Student: Which surface of the target does this binder cover?

Tutor: The target is UPF0102 protein TTE1452 from Caldanaerobacter subterraneus subsp. tengcongensis. The 93-residue minibinder lays its first helix across a target helix, the following loop and strand, and the target's C-terminus. All structures and binding effects here are computed from models, not measured.

Student: The target sequence is: MKKVNKKTVGSVGEKIAAQYLSKKGYKILEKNFKCKIGEIDLIALYKNQIVFVEVKTRTSVNFGLPSEAVDFHKQQKIVKIAQVYIASSNFKQYQPRFDIIEVYLNPEKLTLEKVNHILNAF

The starting binder, our first incumbent, is: QKVRDKKKRYRLFIVALKFRLFYRRLAALYKDDKEAYKSVKKALKVTDKYAKEGKYYEYLEYLKEFKKHLDLFTEEEKEYFLEMIERYKKILQ

Structure prediction before any mutation:
């Protein structure tokens, strides 16, 4: 049985998160936005908000232990990238929002088990 | 006063960046409202300095002083500011 690599798992999770947001009425602006500072998984619009999303993909409900350390360094980078993105955009008057979407996949088939959308996560 | 917890410093800096985004958004929204524009431009200048210097308590005191300007803005903007200042306070405690 071949083990699915981490890049494929992450890519599936990001696709699911984008579809989840679209179904909830978000307009996806960017997928895997990259700049010199780093990268943001998803950028979307919702009403008067511009939403910057970190997607966390897990292959089991039990893999995400409650005590898993928060990566404040990555969150700081996301907020810095958001500032750059907004400054060069037509969305300067939109309210920024920073979310986390946790996507739980079955490890063998990579089928969706659960989506946990944390609004204003940081 | 010095904040020694590295994770606490990161969390405070994240909130400070979000305040910066808030002030910049207000500057864009209120560029033709002289009083509102001046208040947020000053806030950007002062708070950027305190954040850069690691003056977290002075940063919080300025946020408290900024409250006097909140009636220049919408209820939604005011509520957001008040929520963010409470977050900053809780981290600093």
């Amino acid at each position: 049985m071949k083990k699915v690599n981490k890049k494929t798992v992450g890519s599936v999770g990001e696709k699911i998160a984008a579809q989840y947001l679209s179904k909830k009425g978000y307009k996806i602006l960017e997928k895997n936005f990259k700049c010199k500072i780093g990268e943001i998984d998803l950028i979307a619009l919702y009403k008067n908000q511009i939403v910057f999303v970190e997607v966390k993909t897990r292959t089991s409900v039990n893999f995400g232990l409650p005590s898993e350390a928060v990566d404040f360094h990555k969150q700081q980078k996301i907020v810095k990238i958001a500032q750059v993105y907004i400054a060069s955009s037509n969305f300067k008057q939109y309210q920024p929002r920073f979310d986390i979407i946790e996507v739980y996949l079955n490890p063998e088939k990579l089928t969706l088990e659960k989506v946990n959308h944390i609004l204003n996560a940081f | 006063q010095k904040v020694r917890d590295k994770k606490k410093r990161y969390r405070l800096f994240i909130v400070a960046l979000k305040f910066r985004l808030f002030y910049r958004r207000l500057a864009a929204l209120y560029k033709d409202d002289k009083e509102a524009y001046k208040s947020v431009k000053k806030a950007l200048k002062v708070t950027d300095k305190y954040a850069k210097e690691g003056k977290y308590y002075e940063y919080l005191e300025y946020l408290k002083e900024f409250k006097k300007h909140l009636d220049l803005f919408t209820e939604e903007e005011k509520e957001y500011f008040l929520e963010m200042i409470e977050r900053y306070k809780k981290i600093l405690q």

Is the Leu29Asn design a stronger binder than the incumbent?

Tutor: No, it is predicted to be far weaker. In binder helix 1, leucine rests against target Gln93, whereas asparagine hydrogen-bonds to it. Farther away, binder Lys7 and Arg11 lose target Phe72. The local swap alone hardly explains so large a drop.

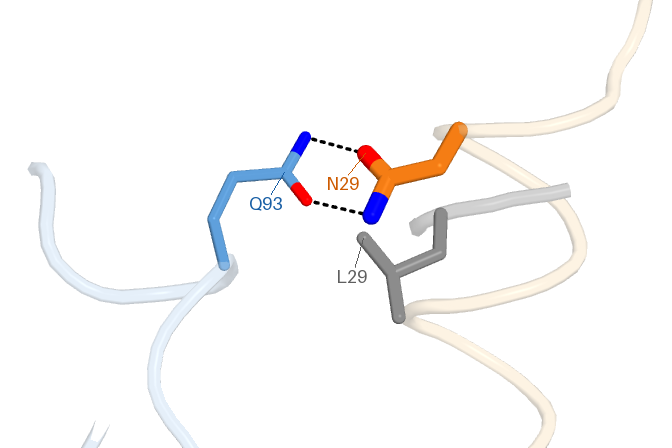
Leu29Asn beside target Gln93, with the old side chain gray, the new one orange and target residues blue. Only one of the repeated predictions is pictured each time, with dashes for its possible hydrogen bonds; some don't hold up in repeat predictions, and the text doesn't count them.

Student: Is Arg25Tyr with Leu29Ser an improvement?

Tutor: No, it is a predicted step backward. Tyrosine lies along target Gln93 through Pro96 but lacks arginine's hydrogen bonds to the Gln93 backbone and Gln95. Serine only grazes the target loop. Either loss could matter.

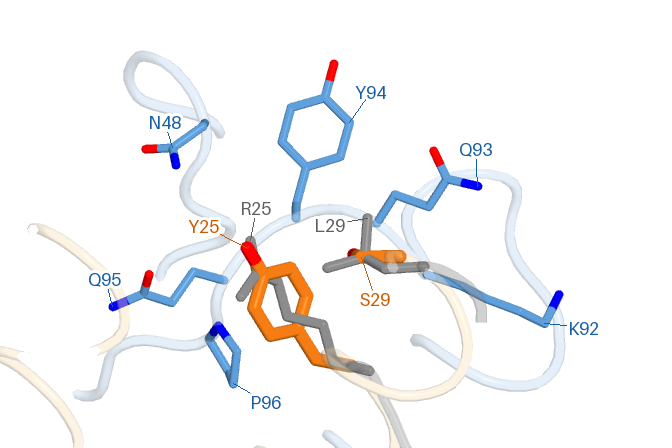
Arg25Tyr and Leu29Ser with target Lys92 through Pro96.

Student: What is the net effect of Phe13Thr, Ile14Leu, Leu21Trp and Leu29Gln?

Tutor: A net loss in modelled binding. Tryptophan adds contact with target Ile86, but the pose shifts. Binder positions 13 and 29 disengage, and position 14 trades target Phe72, Gln75 and Gln76 for Val79 and Phe122. No single change can be blamed.

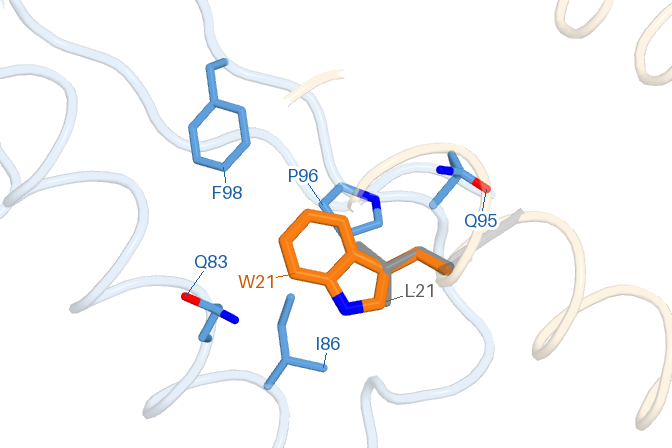
Leu21Trp near target Gln83, Ile86, Pro96 and Phe98, with the old binder laid onto the new pose.

Student: Does the binder do better with Arg11Lys?

Tutor: No, predicted binding is about the same. Both long, positive side chains lean on target Phe72, so they seem interchangeable. The incumbent keeps arginine.

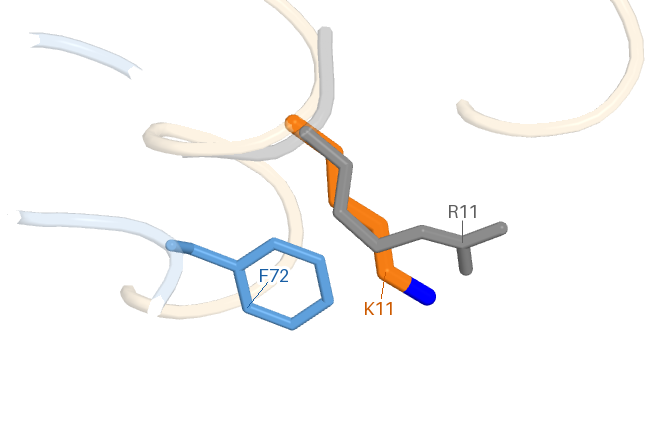
Arg11Lys beside target Phe72.

Student: Do Lys18Ile and Glu76Ser make a better or a worse binder?

Tutor: A far worse one, by prediction. Binder Lys18 lies against target Phe98 and Phe122 and hydrogen-bonds to the latter's backbone, while isoleucine touches only target Val79. Lysine's long hydrocarbon stem and polar tip probably suit that site. In binder helix 4, Ser76 gains hydrogen bonds to target Asn48 and Gln95, but its effect cannot be separated.

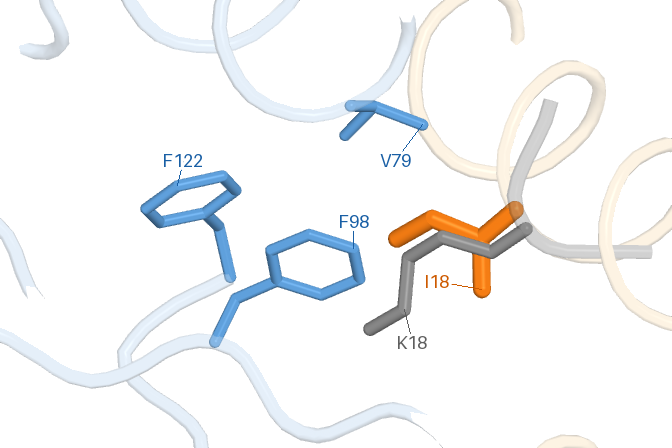
Lys18Ile with target Val79, Phe98 and Phe122.

Student: Is the design with Arg20His and Arg25Tyr stronger?

Tutor: No, it is computed to be weaker. Histidine gives up the hydrogen bond to target Gln83, and tyrosine again forfeits those to Gln93 and Gln95. The repetition suggests that a ring cannot replace hydrogen bonding at binder position 25.

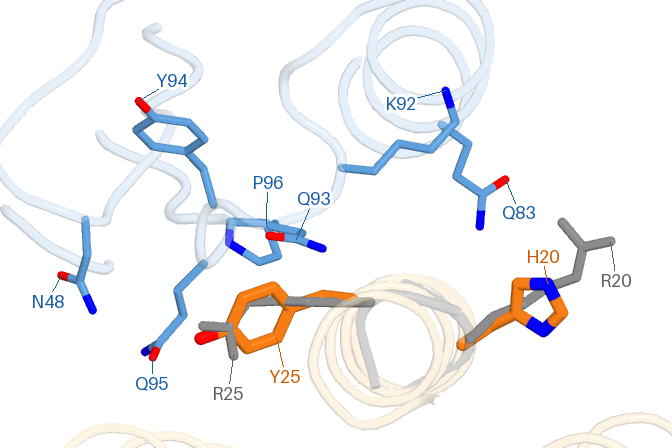
Arg25Tyr and Arg20His with target Gln83 and Lys92 through Pro96.

Student: Do Arg11Met, Lys18Leu, Leu21His and Glu76Tyr improve on the incumbent?

Tutor: No, they are a large predicted step backward. The old binder residues 11, 18 and 21 together cover target Phe72, Phe98 and Phe122. The new design has no reliable placement, so its contacts cannot explain the loss.

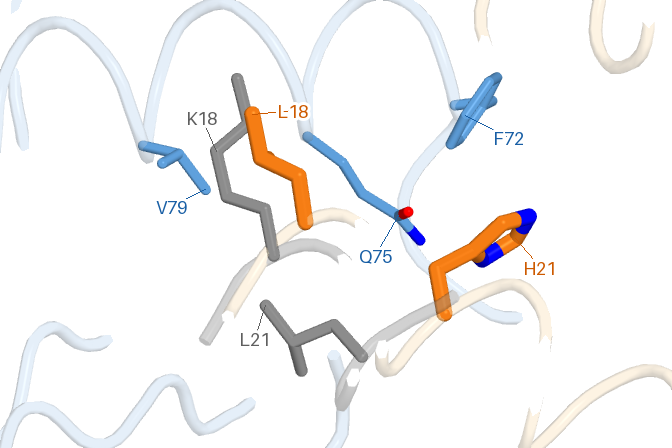
Leu21His and Lys18Leu near target Phe72, Gln75 and Val79, with the old binder laid onto the new pose.

Student: What is the net effect of Leu21Val with Arg25Tyr?

Tutor: A large loss in predicted binding, with an uncertain pose. Binder Leu21 normally sits against target Gln83, Pro96 and Phe98. The other Arg25Tyr designs suffer less, hinting that valine, shorter and less suited to helices, adds to the damage.

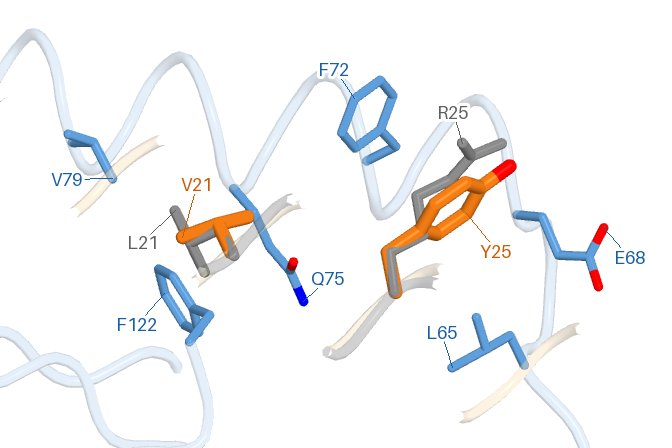
Arg25Tyr and Leu21Val near target Phe72, Val79 and Phe122, with the old binder laid onto the new pose.

Student: Is binding better with Ile14Leu, Leu21Tyr, Glu76Gln and Tyr80Thr?

Tutor: No, it is expected to be far worse. Binder Ile14 and Leu21 both sit against the target helix, and reshaping them may spoil the fit, but the new pose is too doubtful to tell.

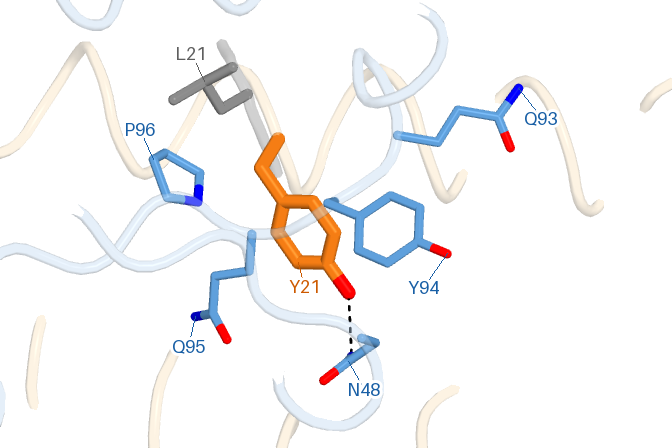
Leu21Tyr near target Asn48 and Gln93 through Pro96, with the old binder laid onto the new pose.

Student: Do Tyr10Glu and Lys90Arg make the binder better or worse?

Tutor: Better, by prediction, and both enter the incumbent. Glutamate keeps tyrosine's contact with target Phe72 but drops His73 and Gln76. Position 90, in binder helix 4, makes no lasting target contact either way. The contacts do not explain the gain.

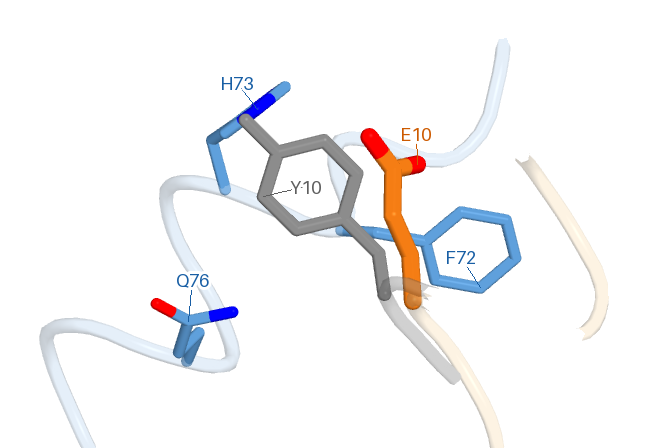
Tyr10Glu with target Phe72, His73 and Gln76.

Student: Is the Tyr80Leu design stronger than this new incumbent?

Tutor: No, it is modelled as equivalent, so tyrosine stays. From binder helix 4, leucine still touches target Gln95 without tyrosine's hydrogen bond, suggesting that this bond is dispensable.

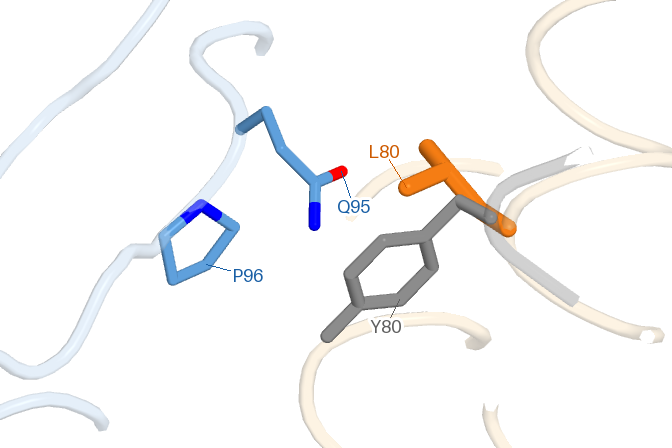
Tyr80Leu with target Gln95 and Pro96.

Student: Are Leu21Ile, Tyr23Phe, Leu29Asn and Lys42Glu an improvement?

Tutor: No, predicted binding is on par, and none is kept. Isoleucine retains target Gln83 and trades Pro96 and Phe98 for Val79, while binder positions 23 and 42 stay off the interface. Asparagine hydrogen-bonds to target Gln93 and the Lys92 backbone. Leu29Asn is costly alone in the starting binder, so its effect apparently depends on context.

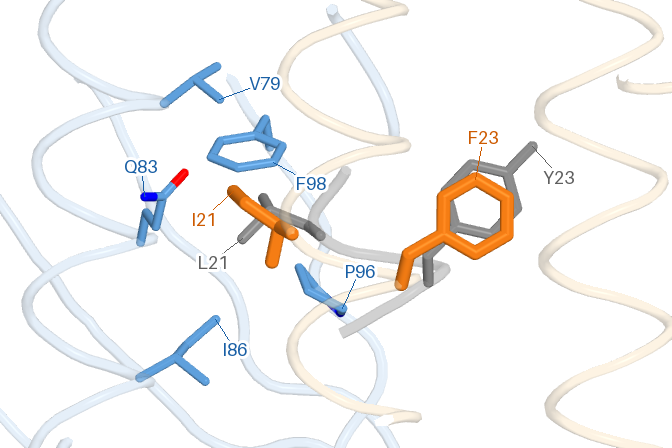
Leu21Ile and Tyr23Phe with target Val79, Gln83, Pro96 and Phe98.

Student: What is the net effect of Arg11Phe with Leu21Tyr?

Tutor: A large computed loss in binding, with no dependable pose. Rings replace the side chains facing target Phe72 and the Pro96 and Phe98 patch. Both Leu21Tyr designs fare badly, so tyrosine may fit that patch poorly, though neither isolates it.

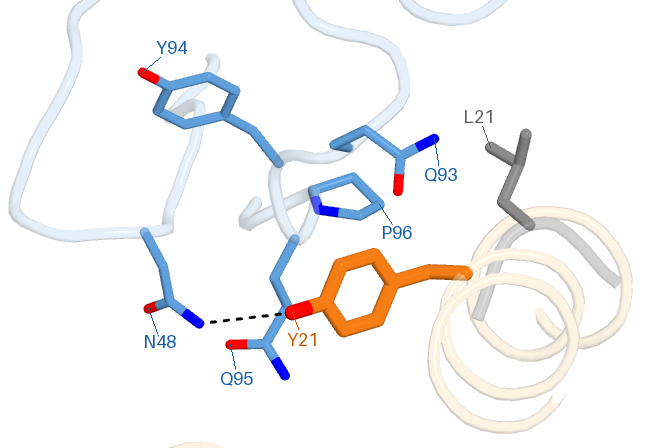
Leu21Tyr with target Asn48 and Gln93 through Pro96, the old binder overlaid on the new pose.

Student: Does it bind better with Glu10Thr, Leu17Trp, Arg25Leu and Tyr80Thr?

Tutor: No, the prediction is far worse. Binder Leu17 touches target Val79 and Lys80, whereas tryptophan reaches Ile86, Pro96 and Phe98 in a shifted pose. Leucine at binder position 25 cannot supply arginine's hydrogen bonds. Added bulk and lost bonds may both contribute.

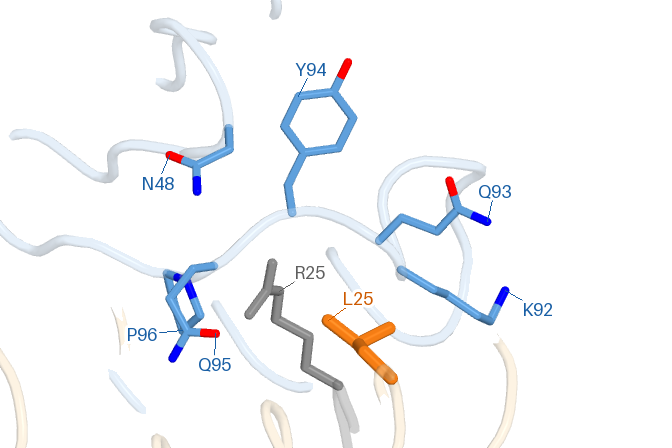
Arg25Leu with target Asn48 and Lys92 through Pro96.

Student: Does Arg24Asn make a better or a worse binder?

Tutor: A better one, by prediction, and it joins the incumbent. Arginine only brushes target Gln83 and Ala87, while asparagine nestles against Gln83 and hydrogen-bonds to it, as binder Arg20 loses its own bond there. Binder Leu21 and Arg25 also gain target Ile86. The shorter amide probably lets the helices sit together more snugly.

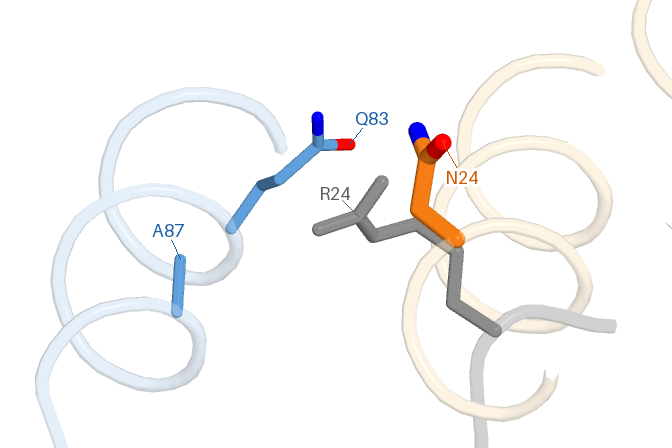
Arg24Asn with target Gln83 and Ala87.

Student: Is the design with Val15Gln, Arg25Gln, Glu76Asn and Lys78Gln stronger?

Tutor: Yes, slightly stronger in the predictions, and all four carry forward. Binder Gln25 loses the bond to target Gln95 but preserves those arginine now makes to the Lys92 and Tyr94 backbones. Binder Asn76 turns a glancing contact with target Asn48 into a hydrogen bond. Binder Gln15 skims target Phe122, and binder Gln78 stays clear. The credit cannot be divided.

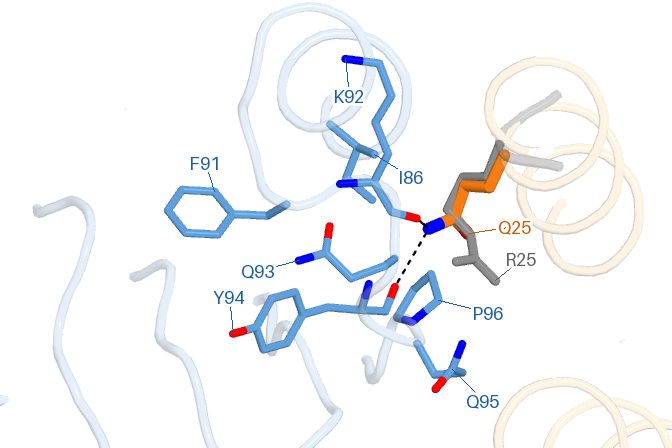
Arg25Gln with target Ile86 and Phe91 through Pro96.

Student: Is Arg20Glu an improvement?

Tutor: No, it is predicted to be on par, so arginine remains. It now hardly reaches target Gln83, and glutamate makes no stable contact, which may be why reversing the charge matters little.

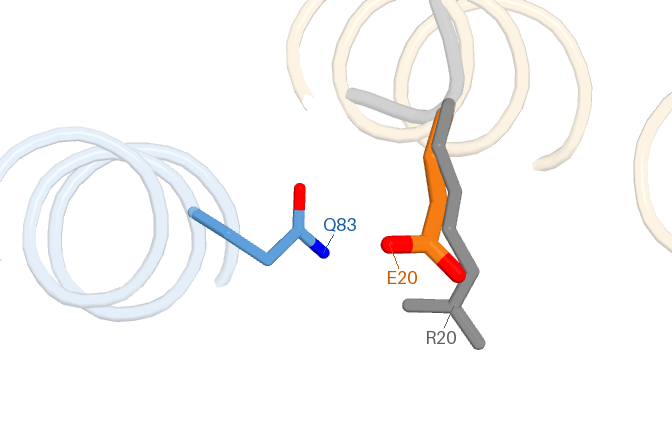
Arg20Glu beside target Gln83.

Student: What is the net effect of Arg11Lys, Leu21Phe, Leu29Ser and Tyr80Gln?

Tutor: A net loss in expected binding. Binder position 11 is off the interface either way, and phenylalanine adds target Ala82 and Phe98. However, serine exchanges packing against target Lys92 and Gln93 for a hydrogen bond to Gln93, and glutamine loses tyrosine's hold on target Pro96. Broader contact at one position does not ensure a better design.

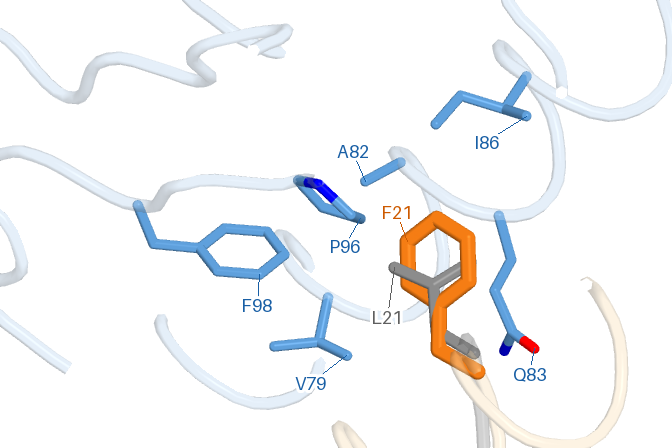
Leu21Phe with target Ala82, Gln83, Ile86, Pro96 and Phe98.

Student: Which design is best overall?

Tutor: The one carrying Tyr10Glu, Val15Gln, Arg24Asn, Arg25Gln, Glu76Asn, Lys78Gln and Lys90Arg. It is predicted to bind far better than the start, with a confidently modelled interface.

Its sequence is: QKVRDKKKRERLFIQALKFRLFYNQLAALYKDDKEAYKSVKKALKVTDKYAKEGKYYEYLEYLKEFKKHLDLFTENEQEYFLEMIERYKRILQ

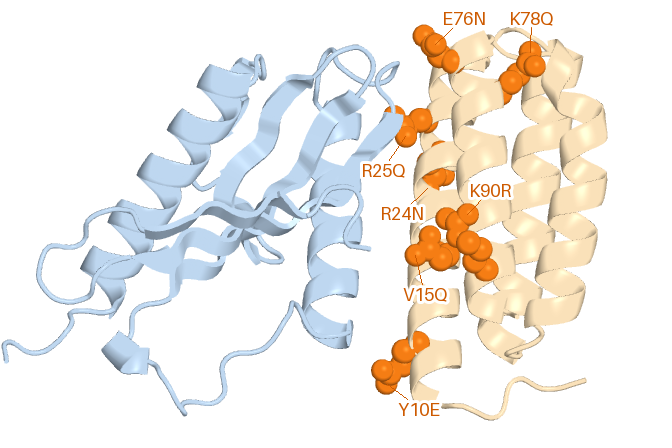
The final complex, with the target pale blue, the binder pale orange and side chains that differ from the start as orange spheres.

Student: What does this target want from a binder?

Tutor: The predictions favor a hydrophobic stripe on binder helix 1, with Phe13, Ile14, Leu17 and Leu21 covering target Phe72, Gln76, Val79, Ile86 and Pro96, and binder Leu29 against the target loop. Alongside it, they favor hydrogen bonders of suitable reach: binder Lys18 for the target Phe122 backbone, a short amide at 24 for target Gln83, and glutamine or arginine at 25 for the loop backbone. From binder helix 4, Asn76, Tyr80 and Arg87 meet target Asn48, Pro96 and the C-terminus respectively, though leucine also serves at 80.

Binder positions 11 and 20 allow some variation. The predictions disfavor designs with rings or valine at 21, tryptophan at 17, branched hydrophobic residues at 18, or tyrosine or leucine at 25, although all of that evidence comes from combined changes.